Engineer: The target is a DUF2246 domain containing protein: MPNPQSFIEEQQENLHCEAHECPLLLVKDFQELFPHSNVNLANGLTVLTITHKTENDMSVWSKEVNLEREKLLEKFVSTAQRMCVYLKETQRMCVYLKESGYWADFVDPSSGRPYYGDYTPATFFETDDRYRRFGFEIEDLGCCKVVSHKRWGTNAFVGALFTNATHNSDVVQRLVITLDD

The starting nanobody, numbered sequentially and not by an antibody scheme, is: DVQLVESGGGLVQAGGSLRVSCAASGRTFILLAMGWFRQAPGKEREFVAAINLITDKTYYADSVKGRFTISRDSAKNTVYLQMNSLKPEDTAVYYCAAADWLRRDGRMLTSDVAYWGQGTQVTVSS

Predicted starting complex, target first:
């Protein structure tokens, strides 16, 4: 009864999701990315890091690396959009019918800018030094920087999603569990 | 609340194919997983397949791997189960299931399911 395609479909996409309470020192920085959000980020900001393990070493410059990066960027955007819909539609525990849920947005890793929010001069690129506060290392290769994941090293592609839902809330933890491989 | 409505069940000969559908309506944004269970007469409801609504990753019971394919149409909040190479032992009521989380290995337990459909009968004749 075996089907070779079922083995291909069962090949794991290695995905790691972590929820972090944004350090107070960084909240102002990220407020500059999202100046027109409908919420006061000083009351709490959660950063969800979404990391794909890559087949290619992302510290290497090649056509294969570029193709993989483009593929994973598309996957990240699709995943982050769905996470934002979930977060935006989940009702807050405050029971006012006019409140529709949490605020959420993400950063396009290639442009470093908000996906839903308006253009800002502030950026958060996939190799931004501030990823060190979210469990990553940043390696300087002279010509460029590359993110290093605690499990996968430079075989990693990371994106970030931002929300005012608390990092340890049921709504965030359900996303973390559902995404984490 | 969420409502799940199955359709597409019926009678089919062994070796044949059938596709069942599950349309979700209501507060569907709370769902992170959808899937299918089946129950033959006198047996417990068993897991068949699931799809992660965030990543589109799919999972299958060993008994259906390679024969069944779960997929979805995100625009219509509809999940499909394409059943090929059907056997008489696939005869069961097929239930759509939805949950607000999914286990890391993709297996849904009946206790994980937040919403059930009413079921659609699939009968495979020899």

Analyst: All structures and outcomes here come from computation, not from experiment.

Engineer: The first trial is L32K. The binder's L32, in CDR1, rests against target residues Y86, R174, L175 and T178. What is the expected binding outcome, with the starting design as the reference?

Analyst: Binding is predicted to be impaired, and the variant has no reliable placement on the target. Lysine probably suits this site poorly because it brings a positive charge close to the target's R174 and among the nonpolar surfaces of Y86 and L175.

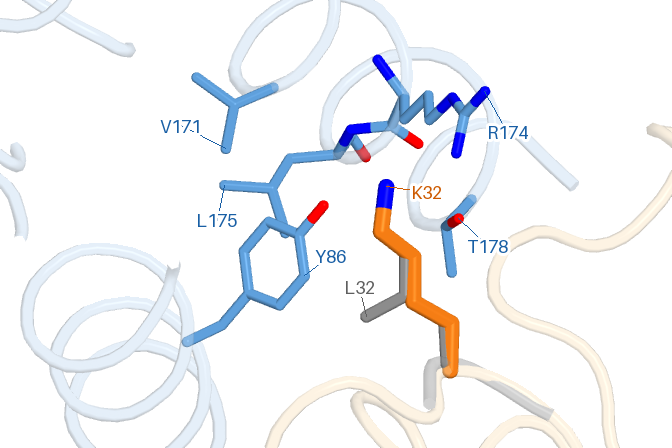
L32K beside target Y86, R174, L175 and T178, with the old side chain in gray, the new one in orange and the target's residues in blue. The close-ups each come from a single predicted structure, whose polar contacts are dashed; some don't hold up in repeat predictions, and the text doesn't count them.

Engineer: What's the likely effect of L32G, which removes that same leucine's side chain?

Analyst: A predicted loss in binding, again with no dependable pose. Glycine adds no charge, so the leucine itself seems to matter. Removing it may leave a gap against the target's helices and loosen the loop.

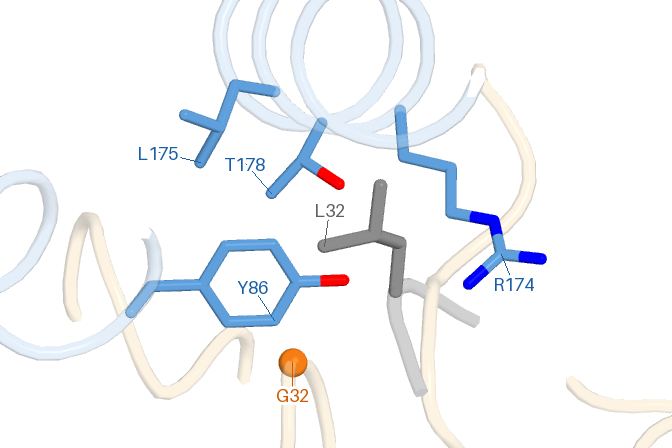
L32G with target Y86, R174, L175 and T178.

Engineer: In CDR3, the backbone of L102 forms a hydrogen bond with target T178. Is the L102A variant likely to gain or lose affinity?

Analyst: Likely neither; predicted affinity holds. The binder shifts, and A102 lies against T178 in place of the hydrogen bond. Binder I54 also picks up contact with T178, while binder L32 loses touch with target L175 and T178. These changes may offset one another. The reference keeps L102.

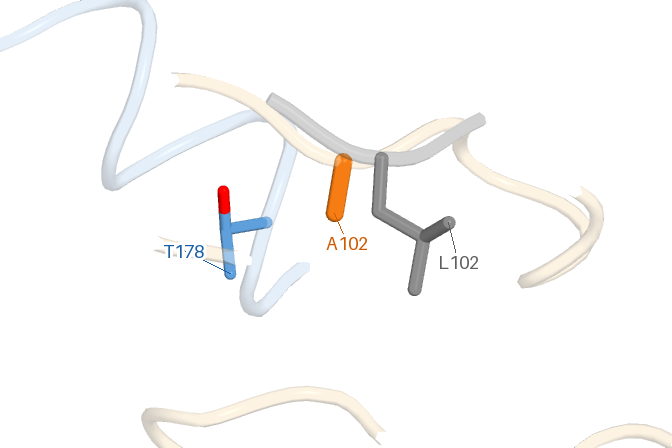
L102A next to target T178.

Engineer: N52, in CDR2, donates a hydrogen bond to the backbone of target T178. How is N52E expected to compare with the reference?

Analyst: Binding is expected to be weaker, and no trustworthy complex emerges. Glutamate is longer and charged, and cannot donate a hydrogen bond as asparagine's amide can, so it plausibly fails to pair with that stretch of backbone.

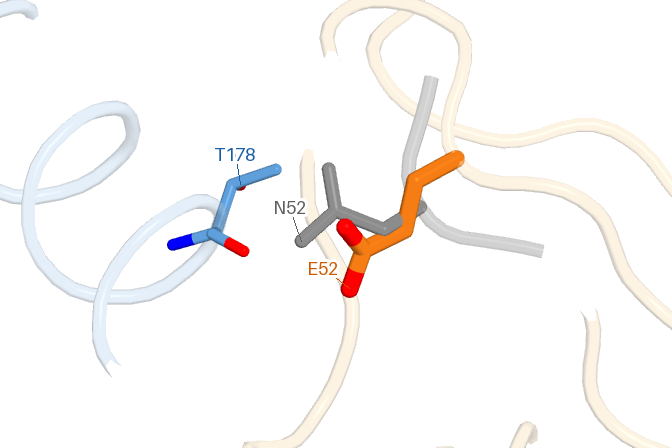
N52E next to target T178.

Engineer: I54, also in CDR2, nestles against target R82, L175 and L179, and its backbone hydrogen-bonds to R82. What is I54R likely to do?

Analyst: The prediction is a loss in binding. The variant's position is too uncertain to read contacts from, but a long, positive side chain is probably a poor match for two leucines and another arginine.

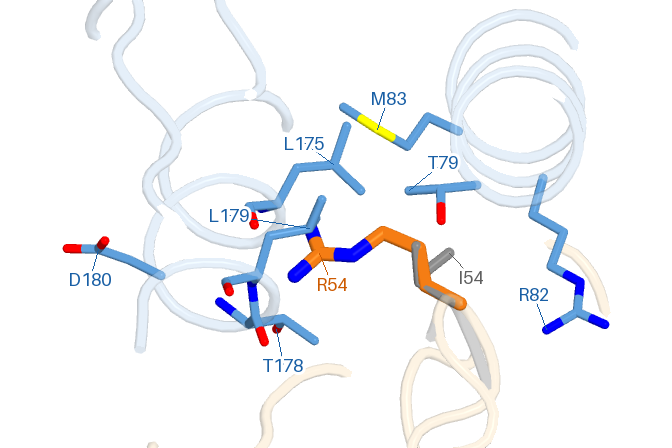
I54R laid onto the earlier design's pose, with target residues including R82, L175 and L179.

Engineer: L32W puts a large aromatic ring where the binder's leucine meets target Y86, R174, L175 and T178. Would affinity rise or fall?

Analyst: It is predicted to fall, with no convincing bound arrangement. Tryptophan is largely nonpolar, so hydrophobic character alone appears insufficient. Taken with lysine and glycine, it suggests that the site also selects for leucine's size and shape.

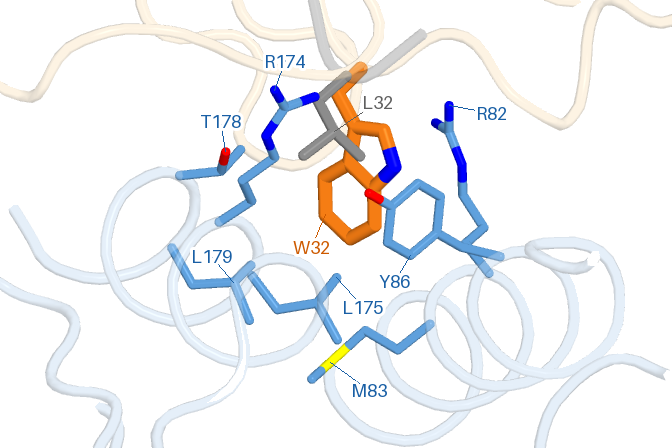
L32W among target residues including Y86, R174, L175 and T178.

Engineer: F29, in CDR1, leans on target E89. Give the expected outcome of F29I relative to the reference.

Analyst: Predicted binding is comparable. I29 keeps the contact with E89 and also reaches target V85. A branched hydrophobic side chain seems to serve about as well as the ring here, and the substitution is not carried forward.

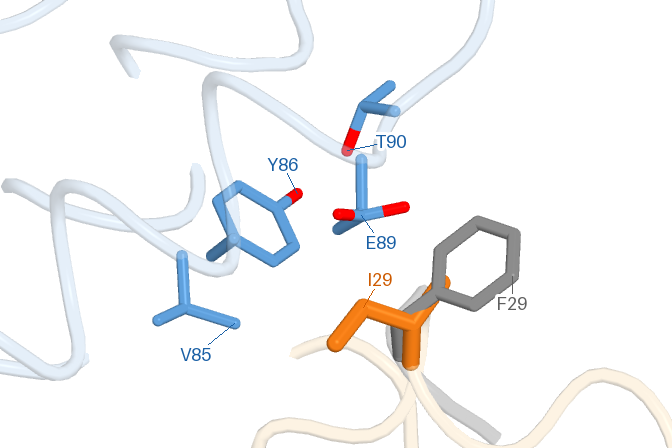
F29I with target V85, Y86, E89 and T90.

Engineer: What's the likely effect of I54H, replacing the binder isoleucine that sits against target R82, L175 and L179?

Analyst: A loss in modelled binding, without a well-defined pose. Histidine and arginine are both more polar than isoleucine and differently shaped, so the inference is that this patch prefers a compact aliphatic side chain.

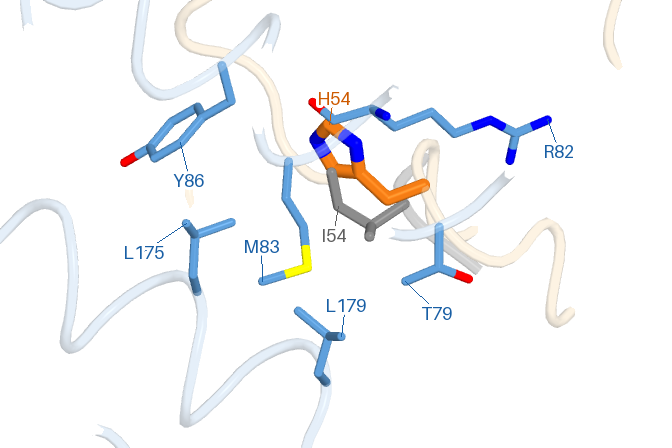
I54H laid onto the earlier design's pose, with target residues including R82, Y86, L175 and L179.

Engineer: R27, in CDR1, only grazes target Q91. Does R27T stand to gain or lose affinity?

Analyst: Probably neither; affinity is expected to hold. The pose moves, and T27 makes no lasting contact with the target. The arginine's glancing contact apparently contributes little in this design. The starting sequence remains the reference.

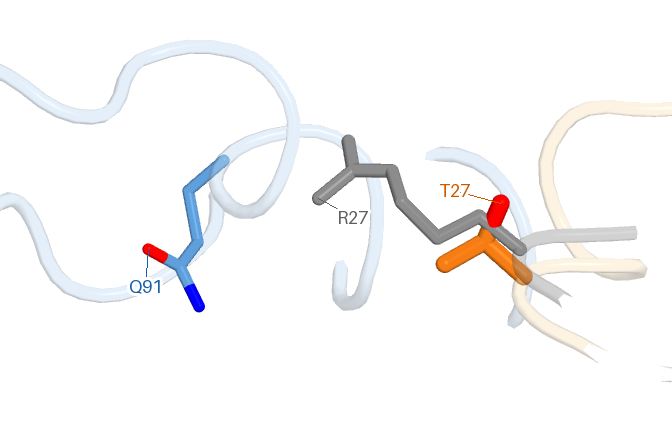
R27T with target Q91.

Engineer: D100, in CDR3, lies against target R174 and forms a salt bridge with it. What outcome is expected for D100H?

Analyst: Predicted binding is greatly improved, and this variant becomes the reference. The salt bridge is gone, but H100 still lies against R174, and the binder settles into a shifted pose. A histidine ring can stack on arginine and may cost less to bury than a carboxylate, though the contacts alone don't explain so large a gain.

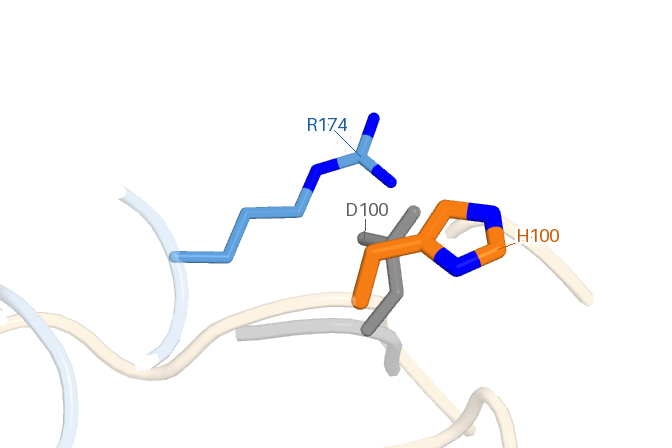
D100H next to target R174.

Engineer: With H100 in place, R104 in CDR3 just brushes target D180 and D181. What's the likely effect of R104V?

Analyst: A predicted loss in binding, so R104 stays. V104 does rest against D181, and binder F29 gains a contact with target T90. Arginine may nonetheless offer more through its attraction to the two aspartates, which can act without close packing.

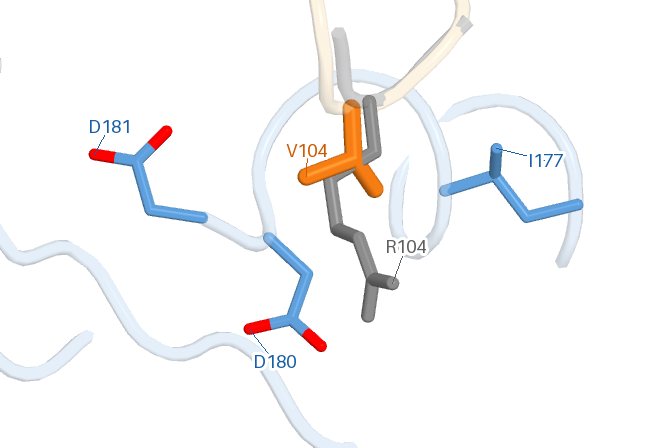
R104V with target I177, D180 and D181.

Engineer: W101, in CDR3, presses against target R174 and I177. Assess whether W101F is likely to gain or lose affinity.

Analyst: It is predicted to gain affinity, and W101F joins D100H in the reference. F101 stays against R174 but no longer engages I177. The smaller ring may fit more easily beside binder H100, although the contacts give no clear reason for the gain.

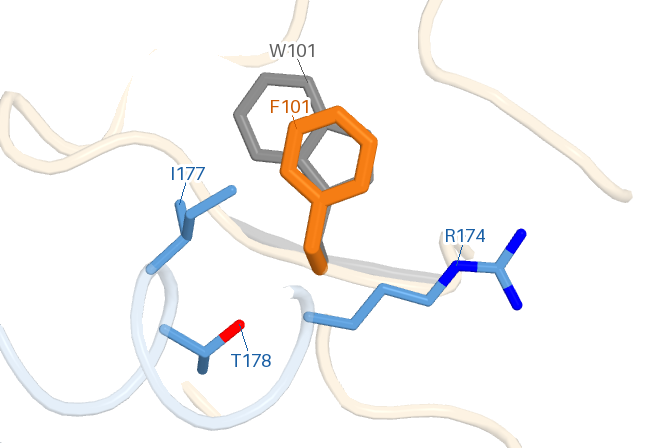
W101F with target R174, I177 and T178.

Engineer: Binder L32 still contacts target Y86, R174, L175 and T178. How should L32F fare against this reference?

Analyst: Binding is predicted to be severely impaired, and the binder cannot be placed with confidence. As with tryptophan, a rigid aromatic ring probably crowds a space that leucine fills well. L32 is retained.

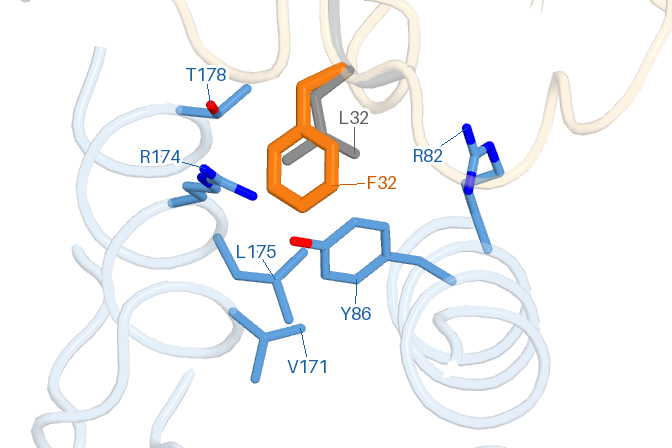
L32F laid onto the earlier design's pose, with target residues including Y86, R174, L175 and T178.

Engineer: T28, in CDR1, has no consistent contact with the target. What would T28I likely do?

Analyst: It brings a predicted gain in binding and is added to the reference. I28 only skims target R82, but the neighbouring binder R27 now settles against target Q91. The benefit may therefore be partly indirect, through the way the loop sits.

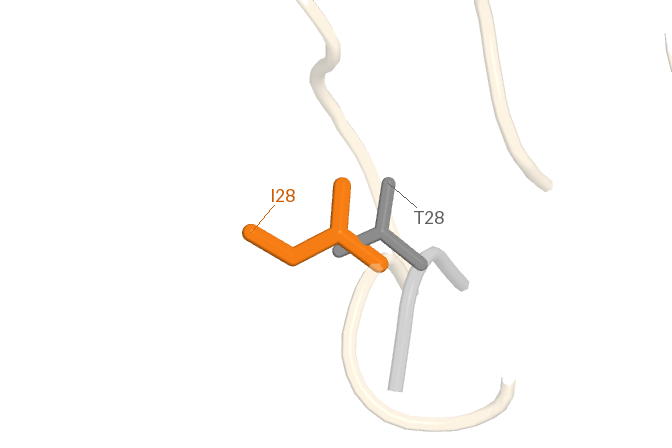
T28I, with no target residue close enough to be drawn.

Engineer: I30, in the same loop, rests on target E89. Is I30V likely to gain or lose affinity?

Analyst: Likely neither; computed affinity is about the same. V30 keeps the contact with E89, which suggests that isoleucine's extra carbon adds little. The reference keeps I30.

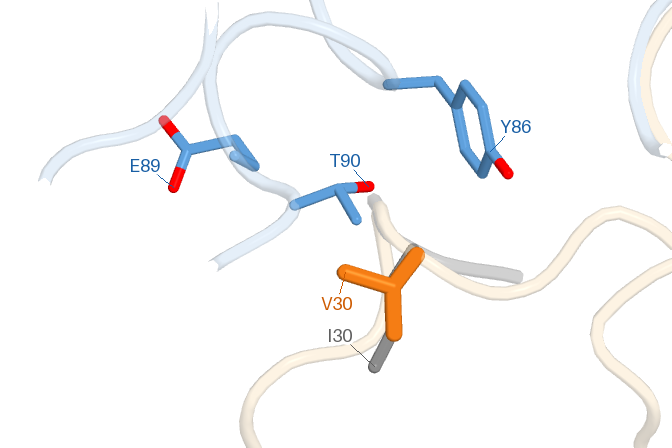
I30V with target Y86, E89 and T90.

Engineer: Which design comes out best overall?

Analyst: The one carrying T28I, D100H and W101F. It is predicted to bind far better than the starting nanobody, and its interface is modelled with confidence. Its sequence is: DVQLVESGGGLVQAGGSLRVSCAASGRIFILLAMGWFRQAPGKEREFVAAINLITDKTYYADSVKGRFTISRDSAKNTVYLQMNSLKPEDTAVYYCAAAHFLRRDGRMLTSDVAYWGQGTQVTVSS

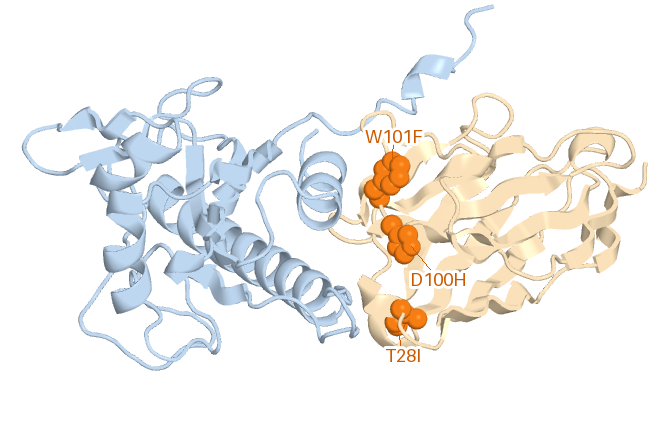
The whole final complex, with the target in pale blue, the binder in pale orange and the side chains that differ from the start as orange spheres.

Engineer: What does this target want from a binder?

Analyst: The predictions favor medium-sized aliphatic side chains against its helices. In the final design, binder L32 meets target Y86, R174, L175 and T178, and binder I54 meets target L179. Beside target R174, they favor histidine over aspartate at binder position 100, despite the lost salt bridge, and phenylalanine over tryptophan at 101.

Polar contacts surround these positions. Binder N52 and the backbone of L102 hydrogen-bond to target T178, and the backbones of binder F29 and L31 do so to target R82. Positive charge appears to suit the target's D180 and D181: arginine is preferred to valine at binder 104, and binder K57 forms a salt bridge with D181, though no trial tests it. In CDR1, isoleucine is favored over threonine at 28, while 29 and 30 each tolerate another hydrophobic residue against target E89.

The predictions argue against lysine, glycine or aromatic rings at binder position 32, glutamate at 52, arginine or histidine at 54, and trading the charge at 104 for a small hydrophobic side chain.